Scientist: The target is elongation factor P from Alphaproteobacteria: MRRSIETACLAFAAVLPAGGAQAAIPFFNATCPGAIEVHADEGGPIFVNGREARLRRFNDNYYEARSGEVTISLTIRPDGSPDVSYTGKGRANGVCRIKAAPAGGT

The starting binder is a nanobody: ELQLVESGGGLVQAGGSLTVSCAASGFTLSMYNIHWSRQAPGKERELVATIHRNGYIFYADTVKGRFTISRDNAKNTLYLQMNSLKPEDTAMYYCARFEIVEDGDSYWGQGTQVTVSG

Computed backbone of the complex, before any changes:
Amino acid sequence: MRRSIETACLAFAAVLPAGGAQAAIPFFNATCPGAIEVHADEGGPIFVNGREARLRRFNDNYYEARSGEVTISLTIRPDGSPDVSYTGKGRANGVCRIKAAPAGGT
Amino acid sequence: ELQLVESGGGLVQAGGSLTVSCAASGFTLSMYNIHWSRQAPGKERELVATIHRNGYIFYADTVKGRFTISRDNAKNTLYLQMNSLKPEDTAMYYCARFEIVEDGDSYWGQGTQVTVSG
């Protein structure tokens, strides 16, 4: 069985660290402890109780959104789903529950 | 030069209707996530409605069913149709363009005042 010379097909030039199809902030709604409601548009912004939070990107899969004394921590899992937690007044903290998204965002 | 200019605010009686507009220049509205927010006297600015660049729309619970956000791409203009207005809808209304580069932030217009008398 004859094989072509395949030495040039190493494809190492296609090995980009996590920079290709970058994960974006997904659309989500979440409820955090302490009656904190979080809304995210795809790609941002993020609103905390209706106030636009100051969004900080640490990398393509981790963001923080600050609104007053509340900080929302957003981790984007490999499947694109959000993992959301918060830190609030008095060192309060907890995991937020993702609400079922309605079709088309409303 | 990037500009967002809100207009159409005014005095209206409770139960009335009003449409406010946001004219954008220097960029194409449909390529960005745009939102209406409002600020009542003595309160922080709060979300009213969003329209995603792909057309998805979100409304704050306080306005859902009464307000309608829309976008006219040919005129590069955003609208907020406000029906069944209440005195608690009295606020300065702002449109804003969101963008993330390293940190996410919005570019805001100057606002248009809506006053609902009861």

How does it sit?

Colleague: The structures and outcomes here are a model's predictions, plausible but unconfirmed by measurement. Numbering runs sequentially along each chain, without an antibody scheme.

The binder's H35, L47 and T50 gather around the target's F47, while binder F98 and I100 in CDR3 cover target L55. Polar contacts accompany this hydrophobic patch: binder H35 and S106 hydrogen-bond to target E52, binder T50 to target D41, and binder N33 to the target's backbone at E42 and G44. The nanobody's framework adds a salt bridge from E44 to target R51.

Scientist: True or false: the I57T, F58V, E102D variant would outperform the start in binding.

Colleague: False, it is predicted to underperform. Binder F58 rests on target H39, while the other two positions hardly engage. Losing the ring may be the cost, but the changes come together and the variant has no reliable placement.

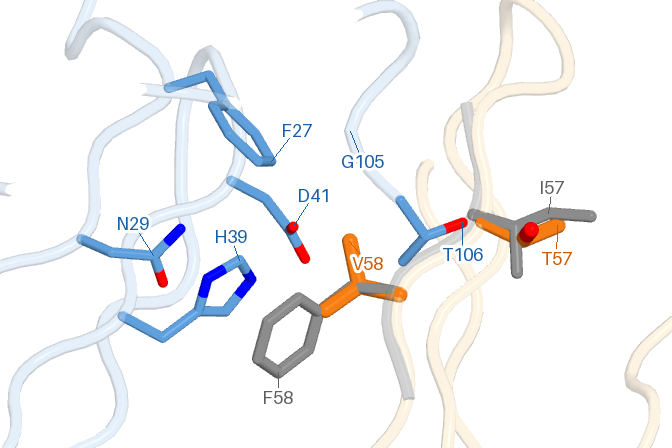
F58V and I57T are overlaid on the earlier pose near target N29 and H39, with old side chains gray, new ones orange and target residues blue. These views use one predicted model apiece and draw its polar contacts as dashes; some don't hold up in repeat predictions, and the text doesn't count them.

Scientist: Can the H35M, I100Y variant out-bind the start?

Colleague: No, it is predicted to fall short. Methionine gives up histidine's hydrogen bond to target E52, and tyrosine adds bulk beside target L55 and Y63. With the pose uncertain, either could be responsible.

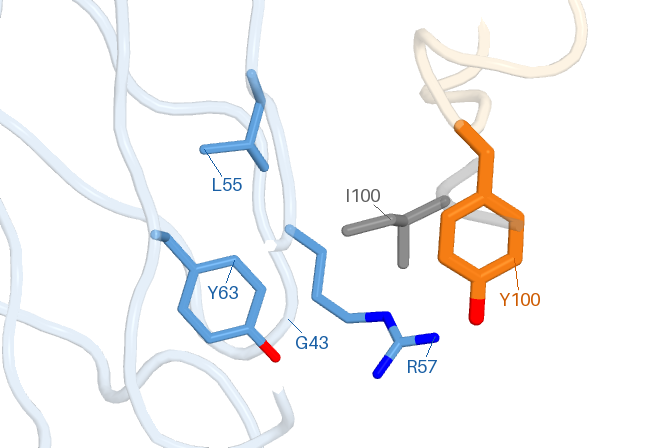
I100Y is overlaid on the earlier pose near target L55, R57 and Y63.

Scientist: Would H35F alone bind weaker or stronger?

Colleague: Stronger, the model predicts, so it becomes the incumbent, the design to beat. This CDR1 residue loses its hydrogen bond to target E52 but now lies against target P45 as well as F47. Binder D105 also stops crowding target E52 with its like charge. Broader packing and less repulsion plausibly outweigh the lost bond.

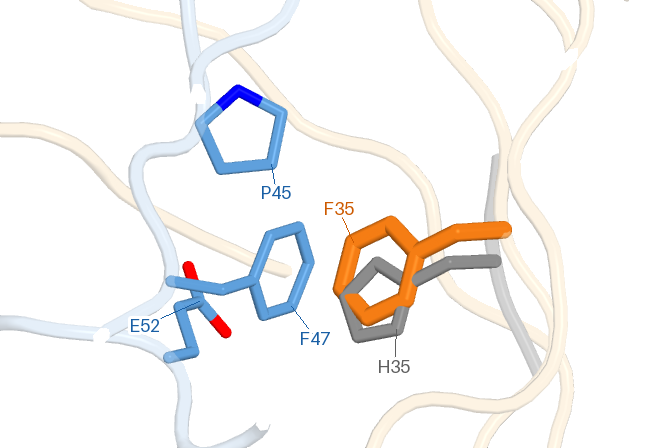
H35F is shown with target P45, F47 and E52.

Scientist: Say whether H52T raises binding.

Colleague: It doesn't; it lowers predicted binding sharply. Binder H52, in CDR2, leans on target E42 and hydrogen-bonds to its backbone. Threonine may be too short to do that in this arrangement, though no dependable pose shows it.

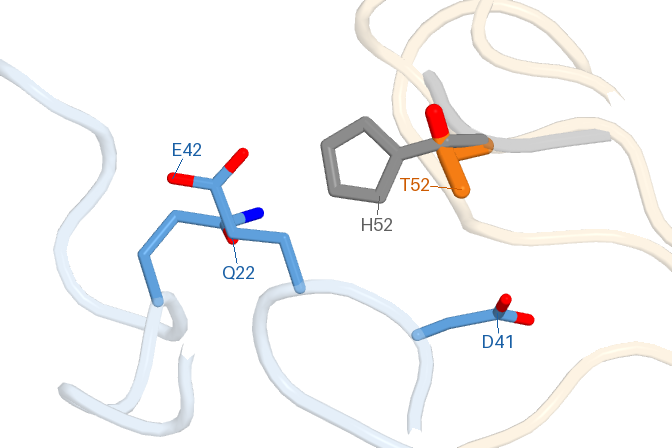
H52T is overlaid on the earlier pose near target Q22, D41 and E42.

Scientist: Assess whether F35H, H52S and V101G together are likely to gain or lose affinity.

Colleague: They are expected to gain affinity, and all three carry forward. Binder H35 regains its bond to target E52, serine 52 has no steady contact, and CDR3 position 101 goes from a backbone hydrogen bond with target R57 to grazing it. The pose shifts, bringing binder F58 onto target N29 and binder I100 off target L55. These contacts don't clearly explain the gain; glycine's flexibility may help the loop settle.

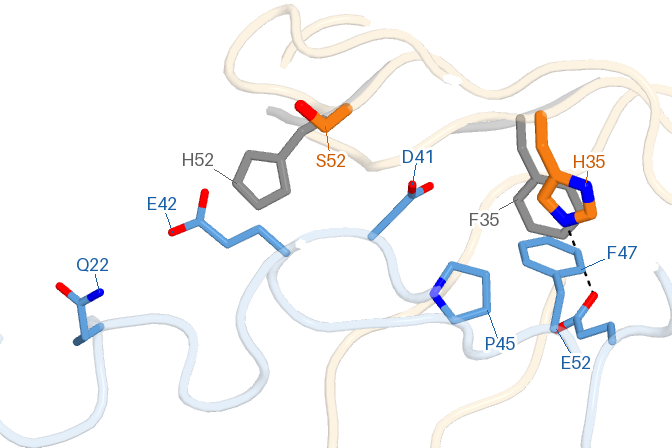
F35H and H52S are shown with target D41, E42, F47 and E52.

Scientist: True or false: Y56R with F58V would outperform the incumbent.

Colleague: False, it is predicted to underperform. In CDR2, arginine keeps tyrosine's contact with target F27 and adds a salt bridge to target E42. Valine still meets target H39 but trades target N29 for F27. Binder T50 and N54 lose their hydrogen bonds to target D41 and E42, which may cost more than the bridge returns.

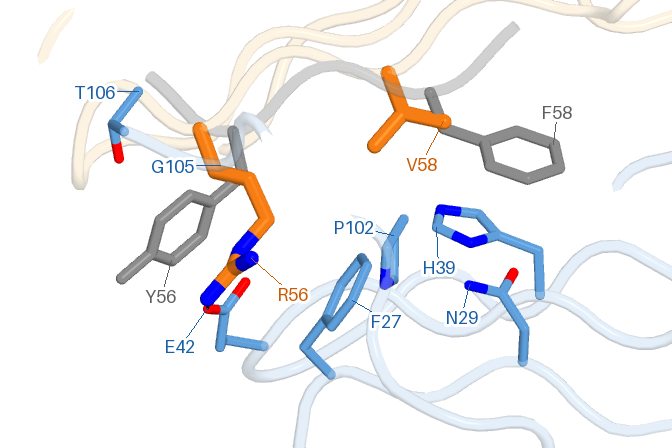
Y56R and F58V are shown with target F27, N29, H39 and E42.

Scientist: Can the D103Q, S106R variant out-bind the incumbent?

Colleague: No, it is predicted to fall far short. Binder D103 only brushes the target's L55 to R57 stretch, whereas binder S106 bonds to target E52. Arginine has a suitable charge for that partner but may be too large. No trustworthy pose settles it.

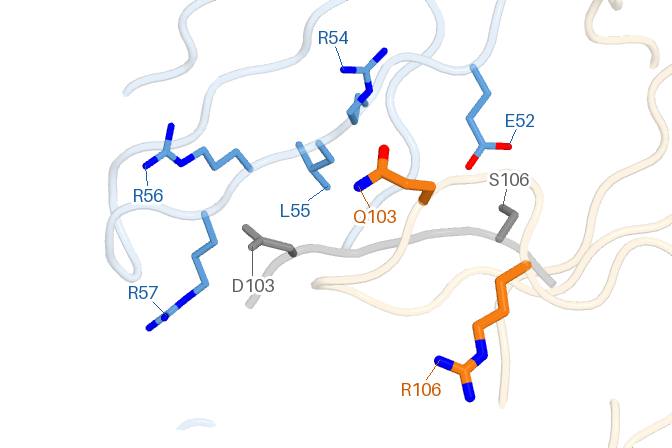
D103Q and S106R are overlaid on the earlier pose near target E52, R54 and R56.

Scientist: Would G101V bind weaker or stronger?

Colleague: Weaker, by prediction. Glycine grazes target R57, while valine finds no lasting partner. Binder I100 gains packing on target L55, R57 and Y63, yet binder H35 loses its bond to target E52. This trial isolates glycine's benefit, which probably lies in loop shape.

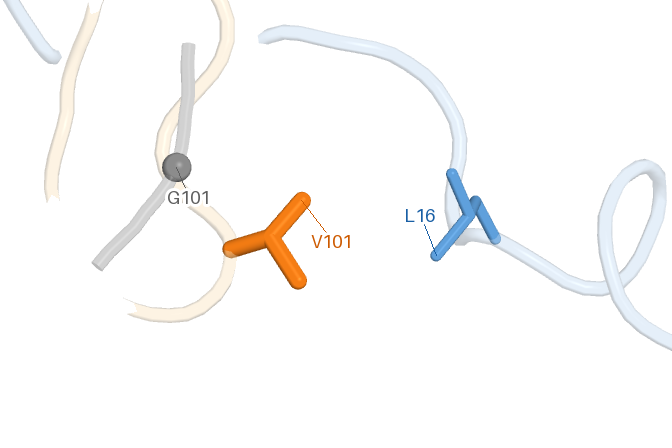
G101V is shown with target L16.

Scientist: Say whether combining S52H, Y56R and F58V raises binding.

Colleague: It doesn't; modelled binding drops steeply. Two aromatic rings leave the target's F27, N29 and H39, as in the earlier trial of that pair. Adding the larger histidine may further crowd CDR2, but the variant cannot be placed reliably.

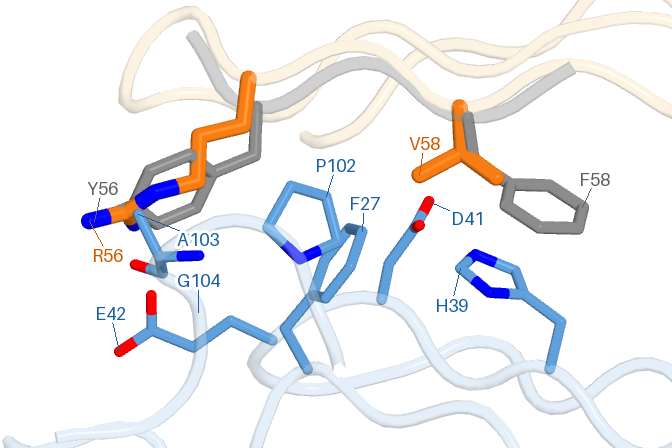
Y56R and F58V are overlaid on the earlier pose near target F27, H39 and E42.

Scientist: Assess whether the N33D, R53G, S106N variant gains or loses affinity.

Colleague: It is expected to lose a great deal. Aspartate cannot donate hydrogen bonds as binder N33 can, and it puts negative charge near target E42. The other changes alter a faint contact with target A23 and the bond to target E52. The pose is doubtful and the cause unresolved.

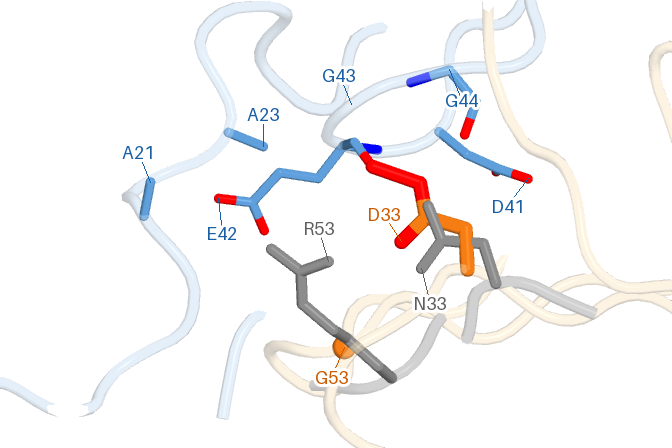
N33D and R53G are shown with target A23, E42 and G44.

Scientist: True or false: H35Y would outperform the incumbent.

Colleague: False, it is predicted to underperform. Tyrosine keeps both the packing on target F47 and the bond to target E52, and adds target P45. Binder I100 also regains target L55. The contacts don't explain this loss.

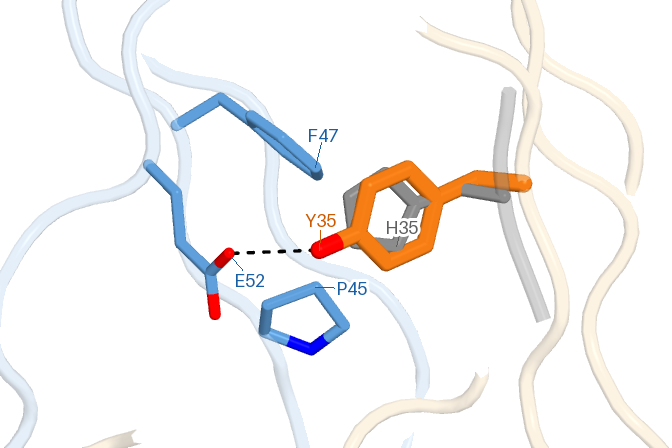
H35Y is shown with target P45, F47 and E52.

Scientist: Can F58G out-bind the incumbent?

Colleague: No, its computed binding falls far short. Glycine abandons the ring's packing on target N29 and H39, and binder T50 loses its bond to target D41. The ring seems both to cover that surface and to steady nearby contacts.

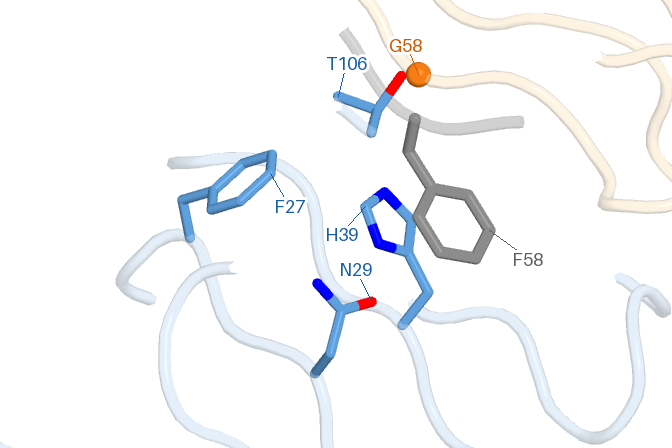
F58G is shown with target F27, N29 and H39.

Scientist: Would F98M bind weaker or stronger?

Colleague: Much weaker, the model predicts. Binder F98 lies across target G44, P45 and L55. Methionine is also hydrophobic but yields no convincing pose, suggesting that this patch prefers a flat, rigid ring.

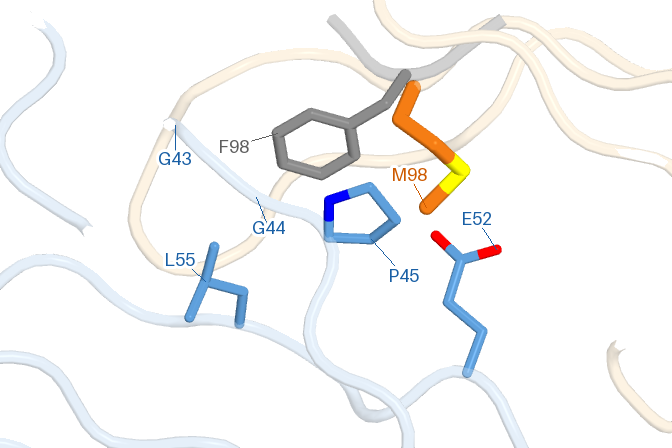
F98M is overlaid on the earlier pose near target G44, P45 and L55.

Scientist: Say whether N54W, Y56K and F98S together raise binding.

Colleague: They don't; predicted binding is far lower. Tryptophan touches target E42 without asparagine's hydrogen bond, lysine stays on target F27, and serine keeps only target P45 of the ring's partners. Binder H35 also loses its bond to target E52. Uncovering the hydrophobic patch probably contributes.

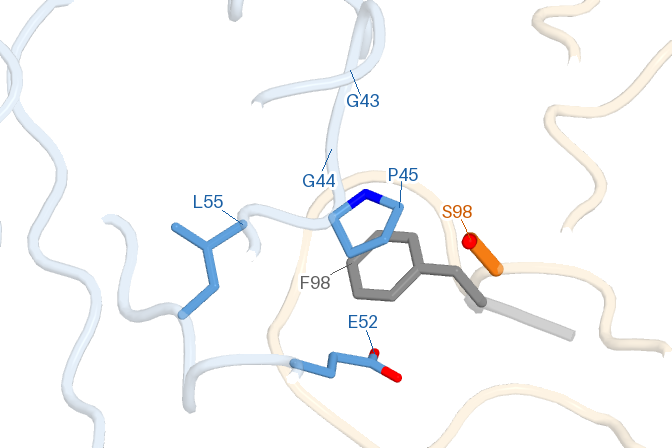
F98S is shown with target G44, P45 and L55.

Scientist: Assess whether S106D is likely to gain or lose affinity.

Colleague: A large loss is expected. A hydroxyl that bonds to target E52 becomes a negative charge beside it, and the pose shifts. Repulsion between the two acids is the natural inference.

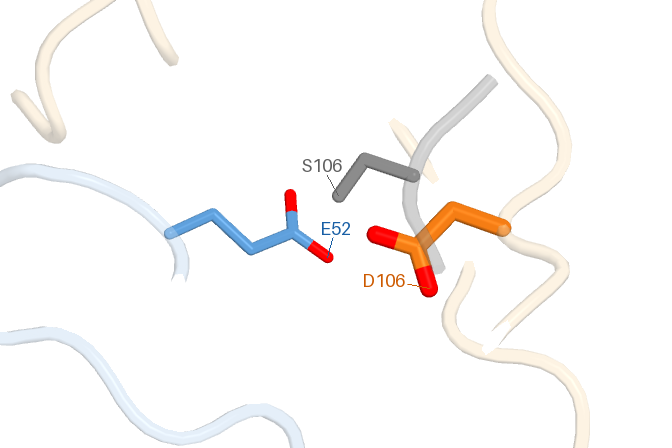
S106D is shown with target E52.

Scientist: True or false: the H35V, R53M, F98Y variant would outperform the incumbent.

Colleague: False, it is predicted to underperform badly. Valine cannot reproduce histidine's bond to target E52, and tyrosine brings a hydroxyl to the patch around target P45 and L55. Binder R53 only skims target A23, so it is a less likely cause, but no firm pose emerges.

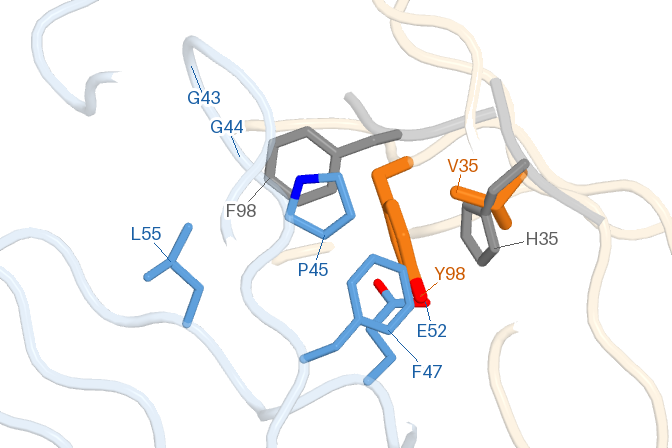
F98Y and H35V are overlaid on the earlier pose near target P45, F47, E52 and L55.

Scientist: Can the N33Y, F58Q, G101E variant out-bind the incumbent?

Colleague: No, it falls far short in the predictions. It replaces the asparagine that holds the target's backbone, the ring on target N29 and H39, and the glycine beside target R57. Any of these could matter, and its placement is uncertain.

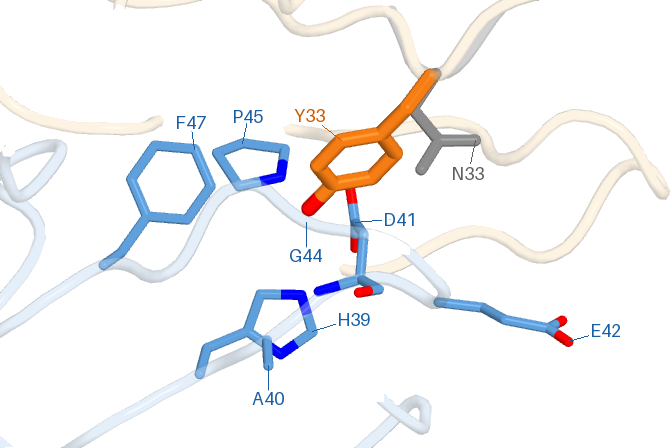
N33Y is overlaid on the earlier pose near target D41, E42 and G44.

Scientist: Would S52T with D103F bind weaker or stronger?

Colleague: Stronger, by prediction, and both changes are kept. Threonine packs against target F27 and D41, where serine had no steady contact. Phenylalanine rests on target R56, which aspartate only brushed, and aromatic faces often suit arginine. Binder I100 also gains target L55 and Y63. Added packing plausibly explains the gain, though neither change can take sole credit.

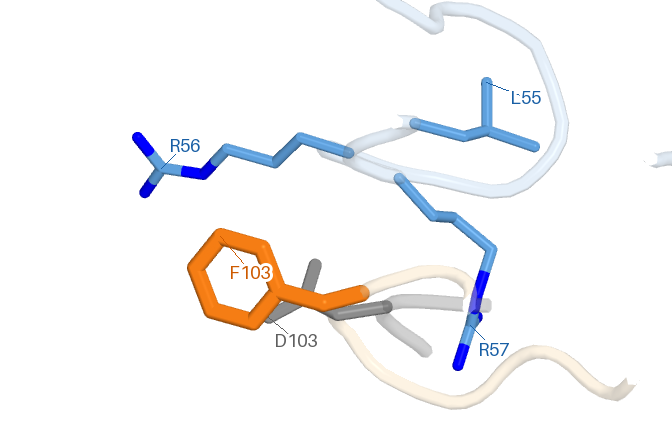
D103F is shown with target L55, R56 and R57.

Scientist: Which design is best overall?

Colleague: That variant, which differs from the start by H52T, V101G and D103F: ELQLVESGGGLVQAGGSLTVSCAASGFTLSMYNIHWSRQAPGKERELVATITRNGYIFYADTVKGRFTISRDNAKNTLYLQMNSLKPEDTAMYYCARFEIGEFGDSYWGQGTQVTVSG

It is predicted to bind far better than the start, with a confidently modelled interface. In CDR3, binder G101, E102 and G104 make backbone hydrogen bonds along the target strand carrying L55 and R57, and binder E102 forms a salt bridge with target R56.

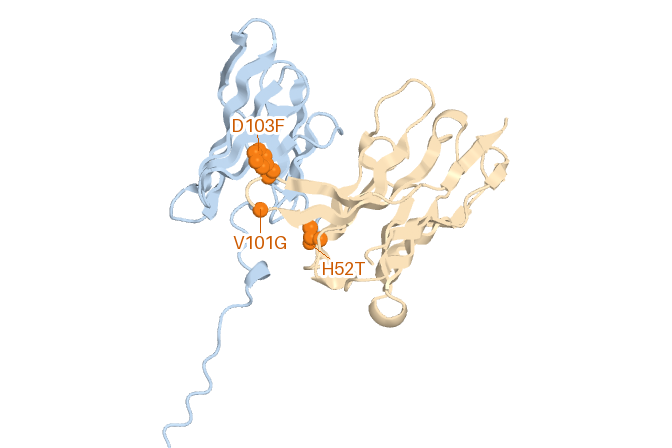
The whole complex shows the target in pale blue and the binder in pale orange, with H52T, V101G and D103F as orange spheres.

Scientist: So what does this target want from a binder?

Colleague: The predictions favor phenylalanine at binder position 98, over target G44, P45 and L55, and at binder position 58, against target N29 and H39. Binder L47, T50, Y56 and I100 complete the packing. They also favor compact hydrogen-bond donors: binder N33 for the target's backbone, and binder S106 and H35 for target E52, although phenylalanine beats histidine at 35 in the starting background.

Elsewhere on the binder, they prefer glycine to valine at 101, and threonine at 52 paired with phenylalanine at 103. Context matters, since threonine at 52 fares very badly alongside binder F35, V101 and D103. They argue against an acid facing target E52, tyrosine at binder position 35, and removing the binder's ring at 58 or 98.